# Side-chain changes in a minibinder against an ABM domain-containing protein

The target is an ABM domain-containing protein.

Target sequence: MTVEYIRYRIAEPDRRTAFEKAYAAAASHLYAAPQCLAYELSRGVEEPERYVLRIEWSSVHDHEQGFRHGPHFPPFLAEIRPYAGDVEEMTHYERTLVVDKRRM

Starting binder sequence: SLSLEEARRVARELLERAARVDPEKAREYARALEALERRDPRVFVEAVEGLLLVVEDPGQAWKVNVKMGKVLIEDEKEHFMNFVDVLLASLR

The predicted pose of the binder on its target:
Amino acid sequence: MTVEYIRYRIAEPDRRTAFEKAYAAAASHLYAAPQCLAYELSRGVEEPERYVLRIEWSSVHDHEQGFRHGPHFPPFLAEIRPYAGDVEEMTHYERTLVVDKRRM
Amino acid sequence: SLSLEEARRVARELLERAARVDPEKAREYARALEALERRDPRVFVEAVEGLLLVVEDPGQAWKVNVKMGKVLIEDEKEHFMNFVDVLLASLR
Repeated sequence: MTVEYIRYRIAEPDRRTAFEKAYAAAASHLYAAPQCLAYELSRGVEEPERYVLRIEWSSVHDHEQGFRHGPHFPPFLAEIRPYAGDVEEMTHYERTLVVDKRRM
Repeated sequence: SLSLEEARRVARELLERAARVDPEKAREYARALEALERRDPRVFVEAVEGLLLVVEDPGQAWKVNVKMGKVLIEDEKEHFMNFVDVLLASLR
């Protein structure tokens, strides 16, 4: 199981509501993809112009060879393409055993 | 990396591929690439390299869009991303 982080900086305040709505729409395409296990878009507290998208993938292979070559990738791209230039980081991490969900 | 001359040749090949899908849009993309080359030949080369990568490895399309979205100006972004979409369609 792999976690992807995509960090955005949405410099203009007027674009932030539209950005969040675009990801709400894009999320349906992530939900439809069996390789995507979870997703979460968070807005910065200290830097409210910044966002991080956290996506859990079943594996790097399933993300890169499955989702990105599958039928849900083009409609996902279509929803978020206006924000491609706002991406600051896009990386995968392996989740360790150091994890806990106390309030869930 | 592609030289400028190599990038021009590759661009012609990619435009021919796009023309098989949508010849009117391919003419639009040709004009957009010509304008981009006049504006900044190095960004033109990067754009052509990205489009070629999309054909060679379509799973890279989002990464290509992200990279080019940082260096293209607004009008150029729409033409570029539409060209990516047409190239993806050509691979089916």

All structures and binding outcomes here are computed predictions, and none comes from an experiment.

## Step 1: p.Glu78Arg

Binder Glu78, in helix 5, has no assignable contacts because the starting design cannot be placed reliably on the target. What does reversing its charge do?

Result: Predicted binding is essentially unchanged. The binder's placement stays uncertain, and the starting design remains the parent sequence, the best so far, on which the next change is made.

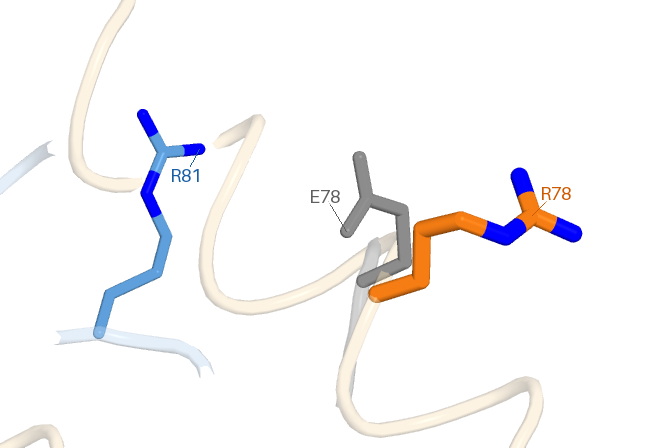
Binder change p.Glu78Arg with target Arg81, the old side chain in gray, the new one in orange and the target in blue. These views use one predicted model apiece and draw its polar contacts as dashes; the text goes by what most predictions agree on, which may be fewer bonds.

## Step 2: p.Glu78Gln + p.Met81Glu

In binder helix 5, Glu78 loses its charge and Met81 becomes acidic. Neither has a defined partner in the parent sequence. How does the pair fare?

Result: The pair reduces predicted binding and is dropped. With no dependable model of the complex, contacts cannot explain the loss, and neither change can be singled out.

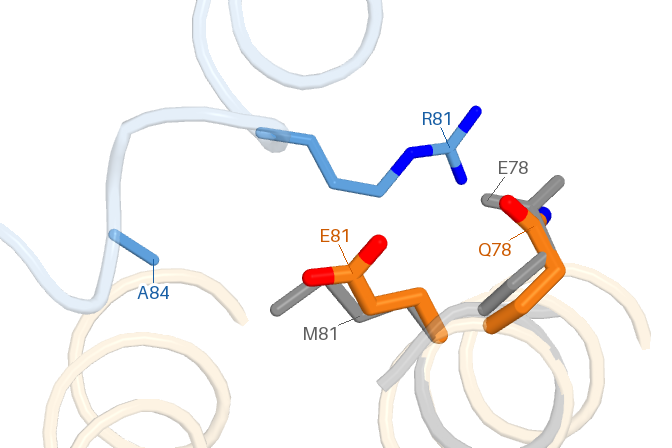
Binder changes p.Glu78Gln + p.Met81Glu with target Arg81 and Ala84.

## Step 3: p.Asn82Asp

Binder Asn82, also in helix 5 and without defined contacts, becomes an acid of similar shape. What follows?

Result: Predicted binding is improved, and Asp82 joins the parent sequence. The binder now takes a defined position, with Asp82 forming a salt bridge to target Arg81. This pairing of charges probably helps anchor helix 5.

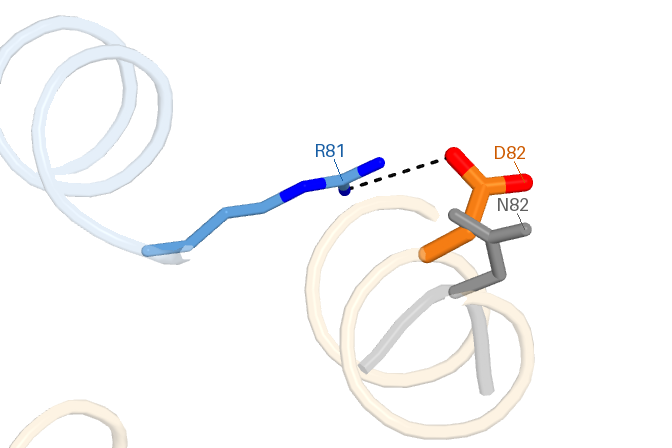
Binder change p.Asn82Asp with target Arg81.

## Step 4: p.Val66Leu

Binder Val66, in helix 4, rests against target Ala84 and Val87. How does leucine, also hydrophobic but one carbon larger, compare?

Result: Predicted binding is greatly reduced, so Val66 stays. The binder no longer docks reliably, which suggests that the space fits valine closely and cannot take leucine's longer reach.

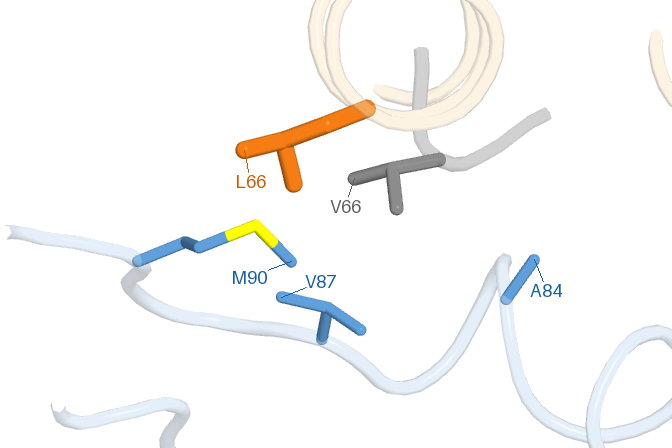
Binder change p.Val66Leu with target Ala84, Val87 and Met90.

## Step 5: p.Met81Tyr

Binder Met81 lies against target Arg81 and Ala84. What happens when an aromatic ring replaces its flexible chain?

Result: Tyrosine improves predicted binding and is carried forward. It touches the same target residues, although binder Lys63 loses contact with target Met90. The ring may offer a broader, more rigid surface to the long side chain of target Arg81.

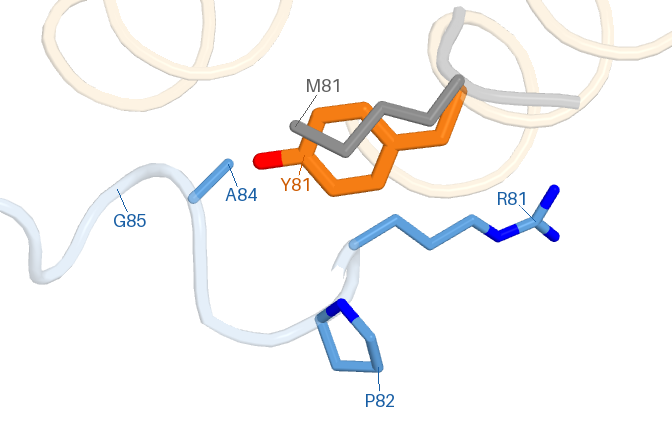
Binder change p.Met81Tyr with target Arg81, Pro82, Ala84 and Gly85.

## Step 6: p.Gly59Trp

Binder Gly59, in helix 4, only grazes target Arg68, His69 and Phe73. What comes of exchanging the smallest residue for the largest?

Result: Predicted binding is sharply reduced, and Gly59 is kept. The complex loses its defined arrangement. The binder's backbone probably passes too close to the target here to leave room for an indole ring.

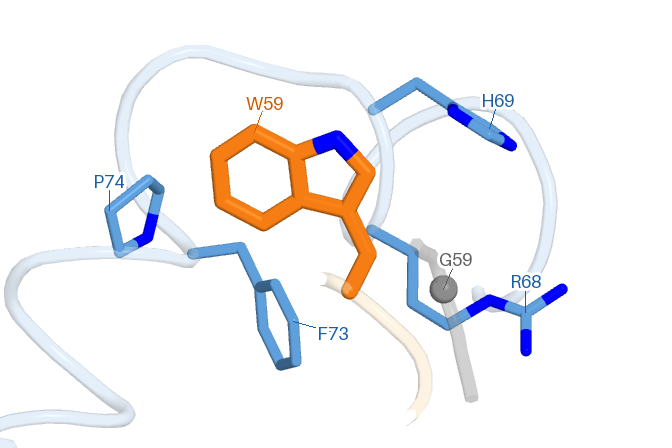
Binder change p.Gly59Trp with target Arg68, His69, Phe73 and Pro74.

## Step 7: p.Gly69Asn

Farther along helix 4, binder Gly69 makes faint contact with target Gly85. What does a small polar side chain do here?

Result: Asparagine greatly reduces predicted binding and is discarded. The binder's position becomes uncertain. Facing glycines let backbones approach closely, and asparagine may force them apart.

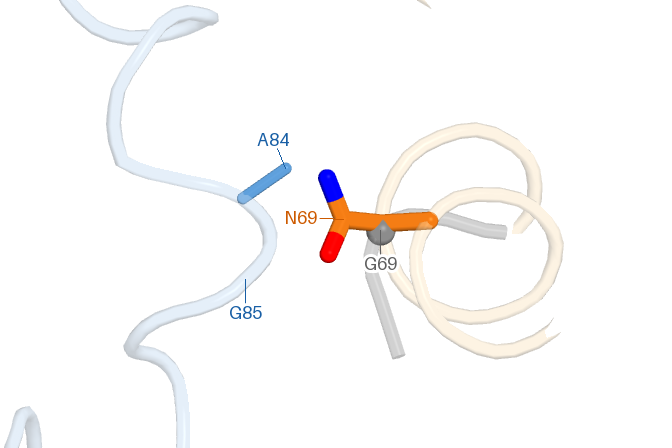
Binder change p.Gly69Asn with target Ala84 and Gly85.

## Step 8: p.Glu78Ala + p.Asp82Asn

In the parent sequence, binder Glu78 and Asp82 each form a salt bridge with target Arg81. What is the effect of making both neutral?

Result: Predicted binding is greatly reduced, and both acids are retained. No reliable docking remains. Negative charge around target Arg81 appears important, though this step cannot apportion the loss between the changes.

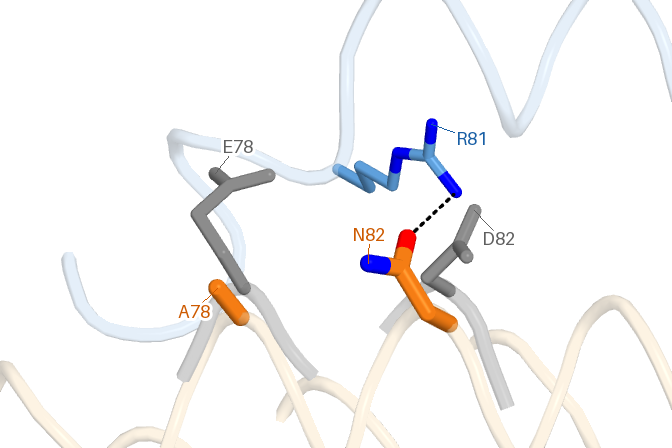
Binder changes p.Glu78Ala + p.Asp82Asn with target Arg81.

## Step 9: p.Gly59Lys

Binder Gly59, lightly touching target Arg68, His69 and Phe73, now becomes lysine. How does a long, flexible, positive side chain fare?

Result: There is a large reduction in predicted binding, and the parent sequence stands. The binder has no settled placement. Crowding is a likely cause, as with tryptophan, and repulsion from target Arg68 may add to it.

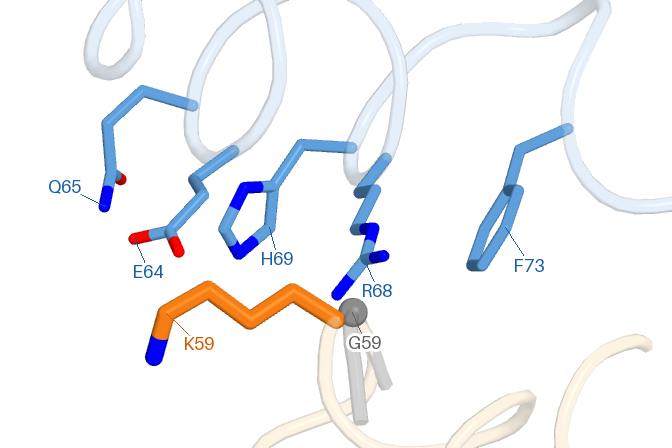
Binder change p.Gly59Lys with target Glu64, Gln65, Arg68, His69 and Phe73.

## Step 10: p.Gly59Ala

Alanine adds a methyl group where binder Gly59 skims target Arg68, His69 and Phe73. What difference does that make?

Result: Predicted binding is reduced, though less than with tryptophan or lysine, and Gly59 stays. Ala59 presses against target Arg68, but binder Asp57 loses its hydrogen bond to target His69, and binder Ala61 leaves target Phe73. Even a methyl seems enough to lift this end of the helix.

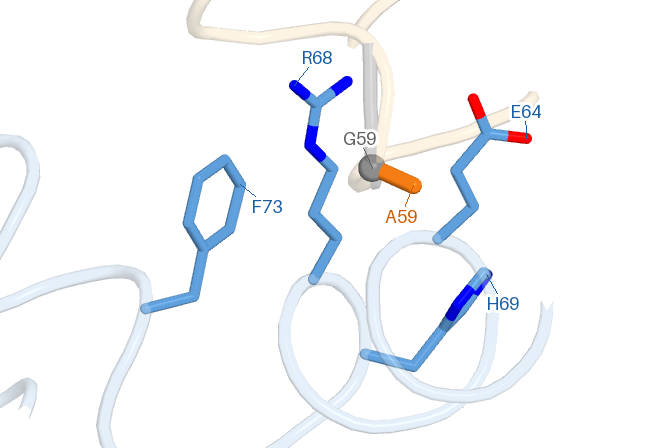
Binder change p.Gly59Ala with target Glu64, Arg68, His69 and Phe73.

## Step 11: p.Lys70Arg

Binder Lys70, in helix 4, hydrogen-bonds to the backbone of target Gly85 and Val87 and also leans on that glycine. How does arginine, with the same charge, compare?

Result: Predicted binding is strongly reduced, so Lys70 remains. Of those contacts, Arg70 keeps only the bond to target Val87. Elsewhere, binder Lys63 gains a salt bridge to target Glu64, and binder Arg92 loses contact with target Pro74. Arginine's broad, flat tip probably fits this backbone site less well than lysine's compact amine.

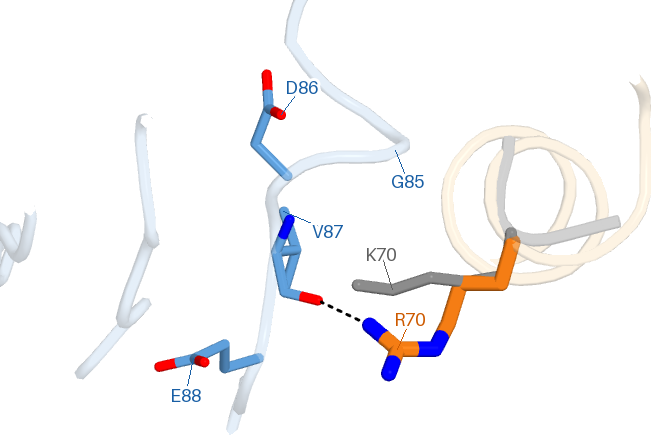
Binder change p.Lys70Arg with target Gly85, Asp86, Val87 and Glu88.

## Step 12: p.Lys63Asp

Binder Lys63, in helix 4, sits near target Arg68, which is also positive. What happens with a short acidic side chain in its place?

Result: Predicted binding is improved, and Asp63 enters the parent sequence. It forms a salt bridge with target Arg68, so the gain likely comes from turning repulsion into attraction. Binder Arg92 loses its contact with target Pro74, which therefore seems dispensable.

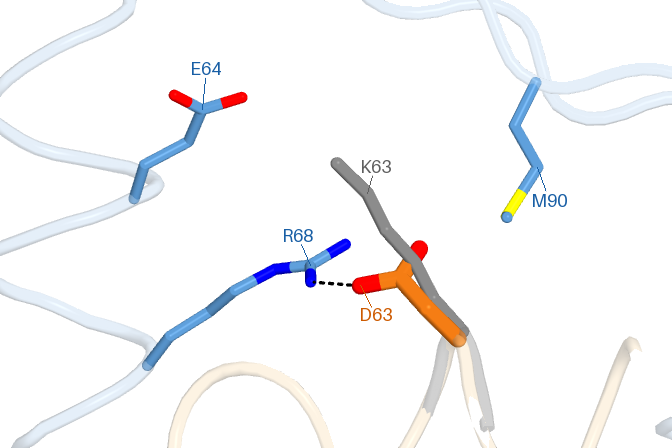
Binder change p.Lys63Asp with target Glu64, Arg68 and Met90.

## Step 13: p.Asp82Asn

Binder Asp82, salt-bridged to target Arg81, returns to asparagine, this time with binder Glu78 intact. What does this change do alone?

Result: It reduces predicted binding, and Asp82 is kept. Asn82 hydrogen-bonds to target Arg81, but a neutral amide apparently cannot match the charged pair. The loss is milder than in step 8, which could reflect the presence of binder Glu78, Asp63 or both.

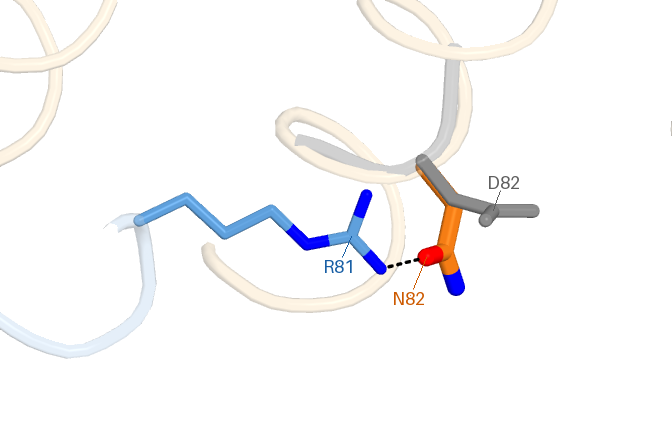
Binder change p.Asp82Asn with target Arg81.

## Step 14: p.Lys70Arg

Binder Lys70 still bonds to the backbone of target Gly85 and Val87. How does arginine fare now that the parent sequence carries Asp63?

Result: Predicted binding is reduced again, less steeply than in step 11, and lysine stays. Arg70 holds target Val87 but not Gly85, and binder Val66 loses a contact with target Met90. The repeated loss at target Gly85 suggests that shape matters here as well as charge.

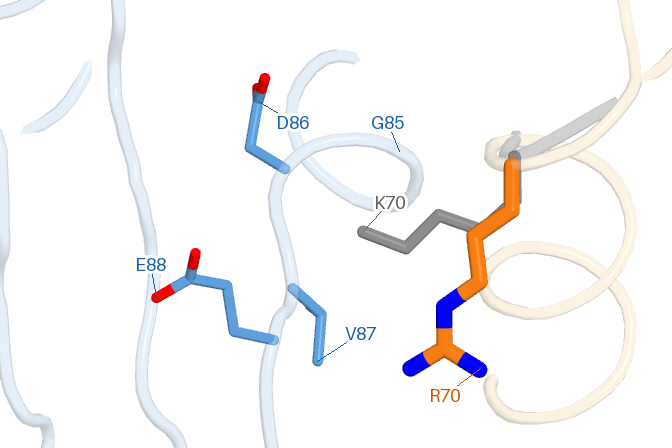
Binder change p.Lys70Arg with target Gly85, Asp86, Val87 and Glu88.

## Step 15: p.Lys70Met

Methionine is long and unbranched like binder Lys70, without the amine that bonds to target Gly85 and Val87. What is the outcome of this exchange?

Result: Predicted binding is greatly reduced, and the change is set aside. Met70 makes neither hydrogen bond and merely brushes target Val87. Together with the arginine variants, this points to a need for a precisely placed hydrogen-bond donor.

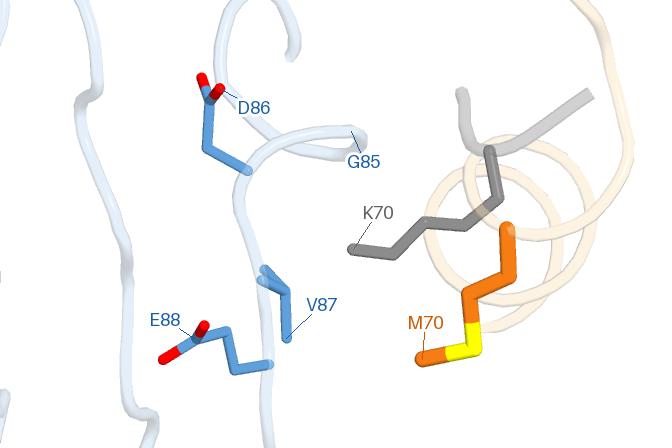
Binder change p.Lys70Met with target Gly85, Asp86, Val87 and Glu88.

## Step 16: p.Trp62Phe + p.Asp85Gln

Binder Trp62, in helix 4, nestles among target Phe73, Leu77, Ile80, Ala84, Val87 and Met90. Binder Asp85, in helix 5, lies against target Arg81 and forms a salt bridge with it. What do a smaller ring and a neutral amide do together?

Result: Together they improve predicted binding, and both are carried forward. Phe62 gives up target Ala84, keeps the other partners and reaches target Ile6 on a strand. Gln85 hydrogen-bonds to the backbone of target Pro74 and touches target Ala78.

Binder Tyr81 also gains a backbone hydrogen bond with target Arg81, and binder Leu88 meets target Pro74, while binder Val66 loses target Met90. The smaller ring may sit better in the hydrophobic pocket, and glutamine may help seat helix 5, but neither change is tested alone.

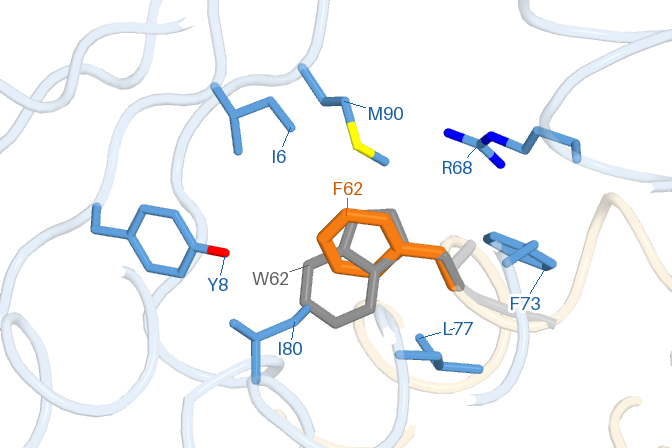
Binder change p.Trp62Phe with target Ile6, Tyr8, Arg68, Phe73, Leu77, Ile80 and Met90.

## Step 17: p.Tyr81Glu

Binder Tyr81 covers target Arg81 and Ala84 and has a backbone hydrogen bond with that arginine. What does an acid do in this position?

Result: Predicted binding is sharply reduced, so Tyr81 stays. Binder Glu81 touches target Arg81 without forming a salt bridge, and both the hydrogen bond and the contact with target Ala84 disappear. Binder Phe62 also loses target Ile6. This position seems to need packing surface more than complementary charge.

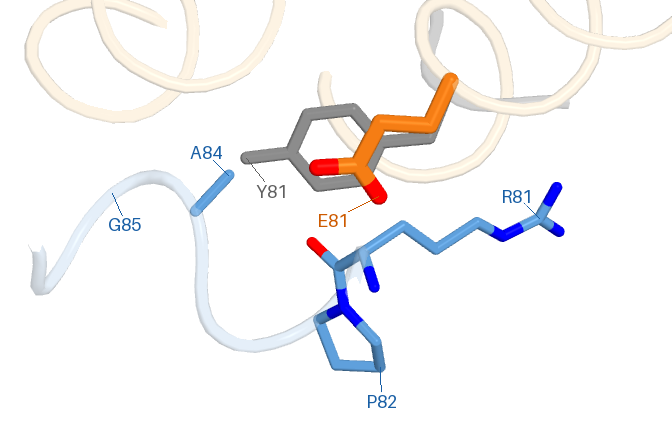
Binder change p.Tyr81Glu with target Arg81, Pro82, Ala84 and Gly85.

## Step 18: p.Pro58His

Binder Pro58, at the start of helix 4, has only glancing contact with target Arg68, His69 and Phe73. How does histidine compare?

Result: Histidine reduces predicted binding, and Pro58 is retained. His58 rests against target His69, so the contacts do not readily explain the loss. Proline's rigidity may help shape the start of the helix.

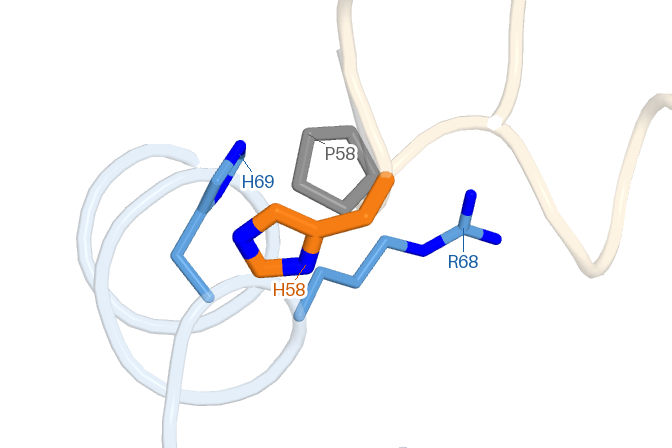
Binder change p.Pro58His with target Arg68 and His69.

## The best design: p.Trp62Phe + p.Lys63Asp + p.Met81Tyr + p.Asn82Asp + p.Asp85Gln

The variant from step 16 ranks highest. Its predicted binding is greatly improved over the start, and its interface is modelled with confidence.

Final binder sequence: SLSLEEARRVARELLERAARVDPEKAREYARALEALERRDPRVFVEAVEGLLLVVEDPGQAFDVNVKMGKVLIEDEKEHFYDFVQVLLASLR

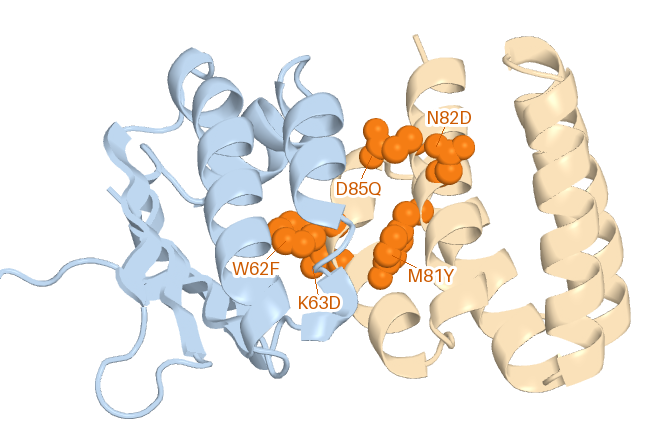
The whole final complex, with the target in pale blue, the binder in pale orange and side chains that differ from the start as orange spheres.

## What this target wants from a binder

The predictions favor an interface carried by binder helices 4 and 5, with a closely fitted hydrophobic center. An aromatic residue at binder position 62 fills the pocket lined by target Ile6, Phe73, Leu77, Ile80, Val87 and Met90. Phenylalanine is favored there when paired with binder Gln85, which bonds to the backbone of target Pro74. Binder Val66 fits against target Ala84 and Val87, and binder Tyr81 lays a broad ring on target Arg81 and Ala84.

Around this center, the predictions favor acids at binder positions 63 and 82, facing target Arg68 and Arg81 respectively, and lysine at binder position 70 to bond with the backbone of target Gly85 and Val87. Binder Asp57, Ala61 and Leu88 meet target His69, Phe73 and Pro74 respectively, though no step varies them.

For predicted binding, the changes to avoid are side chains at binder Gly59, asparagine at Gly69, leucine at Val66, histidine at Pro58, arginine or methionine at Lys70, glutamate at Tyr81 and loss of the charge at Asp82. On this surface, a light contact need not mean spare room, and a chemically similar residue can still be a poor fit.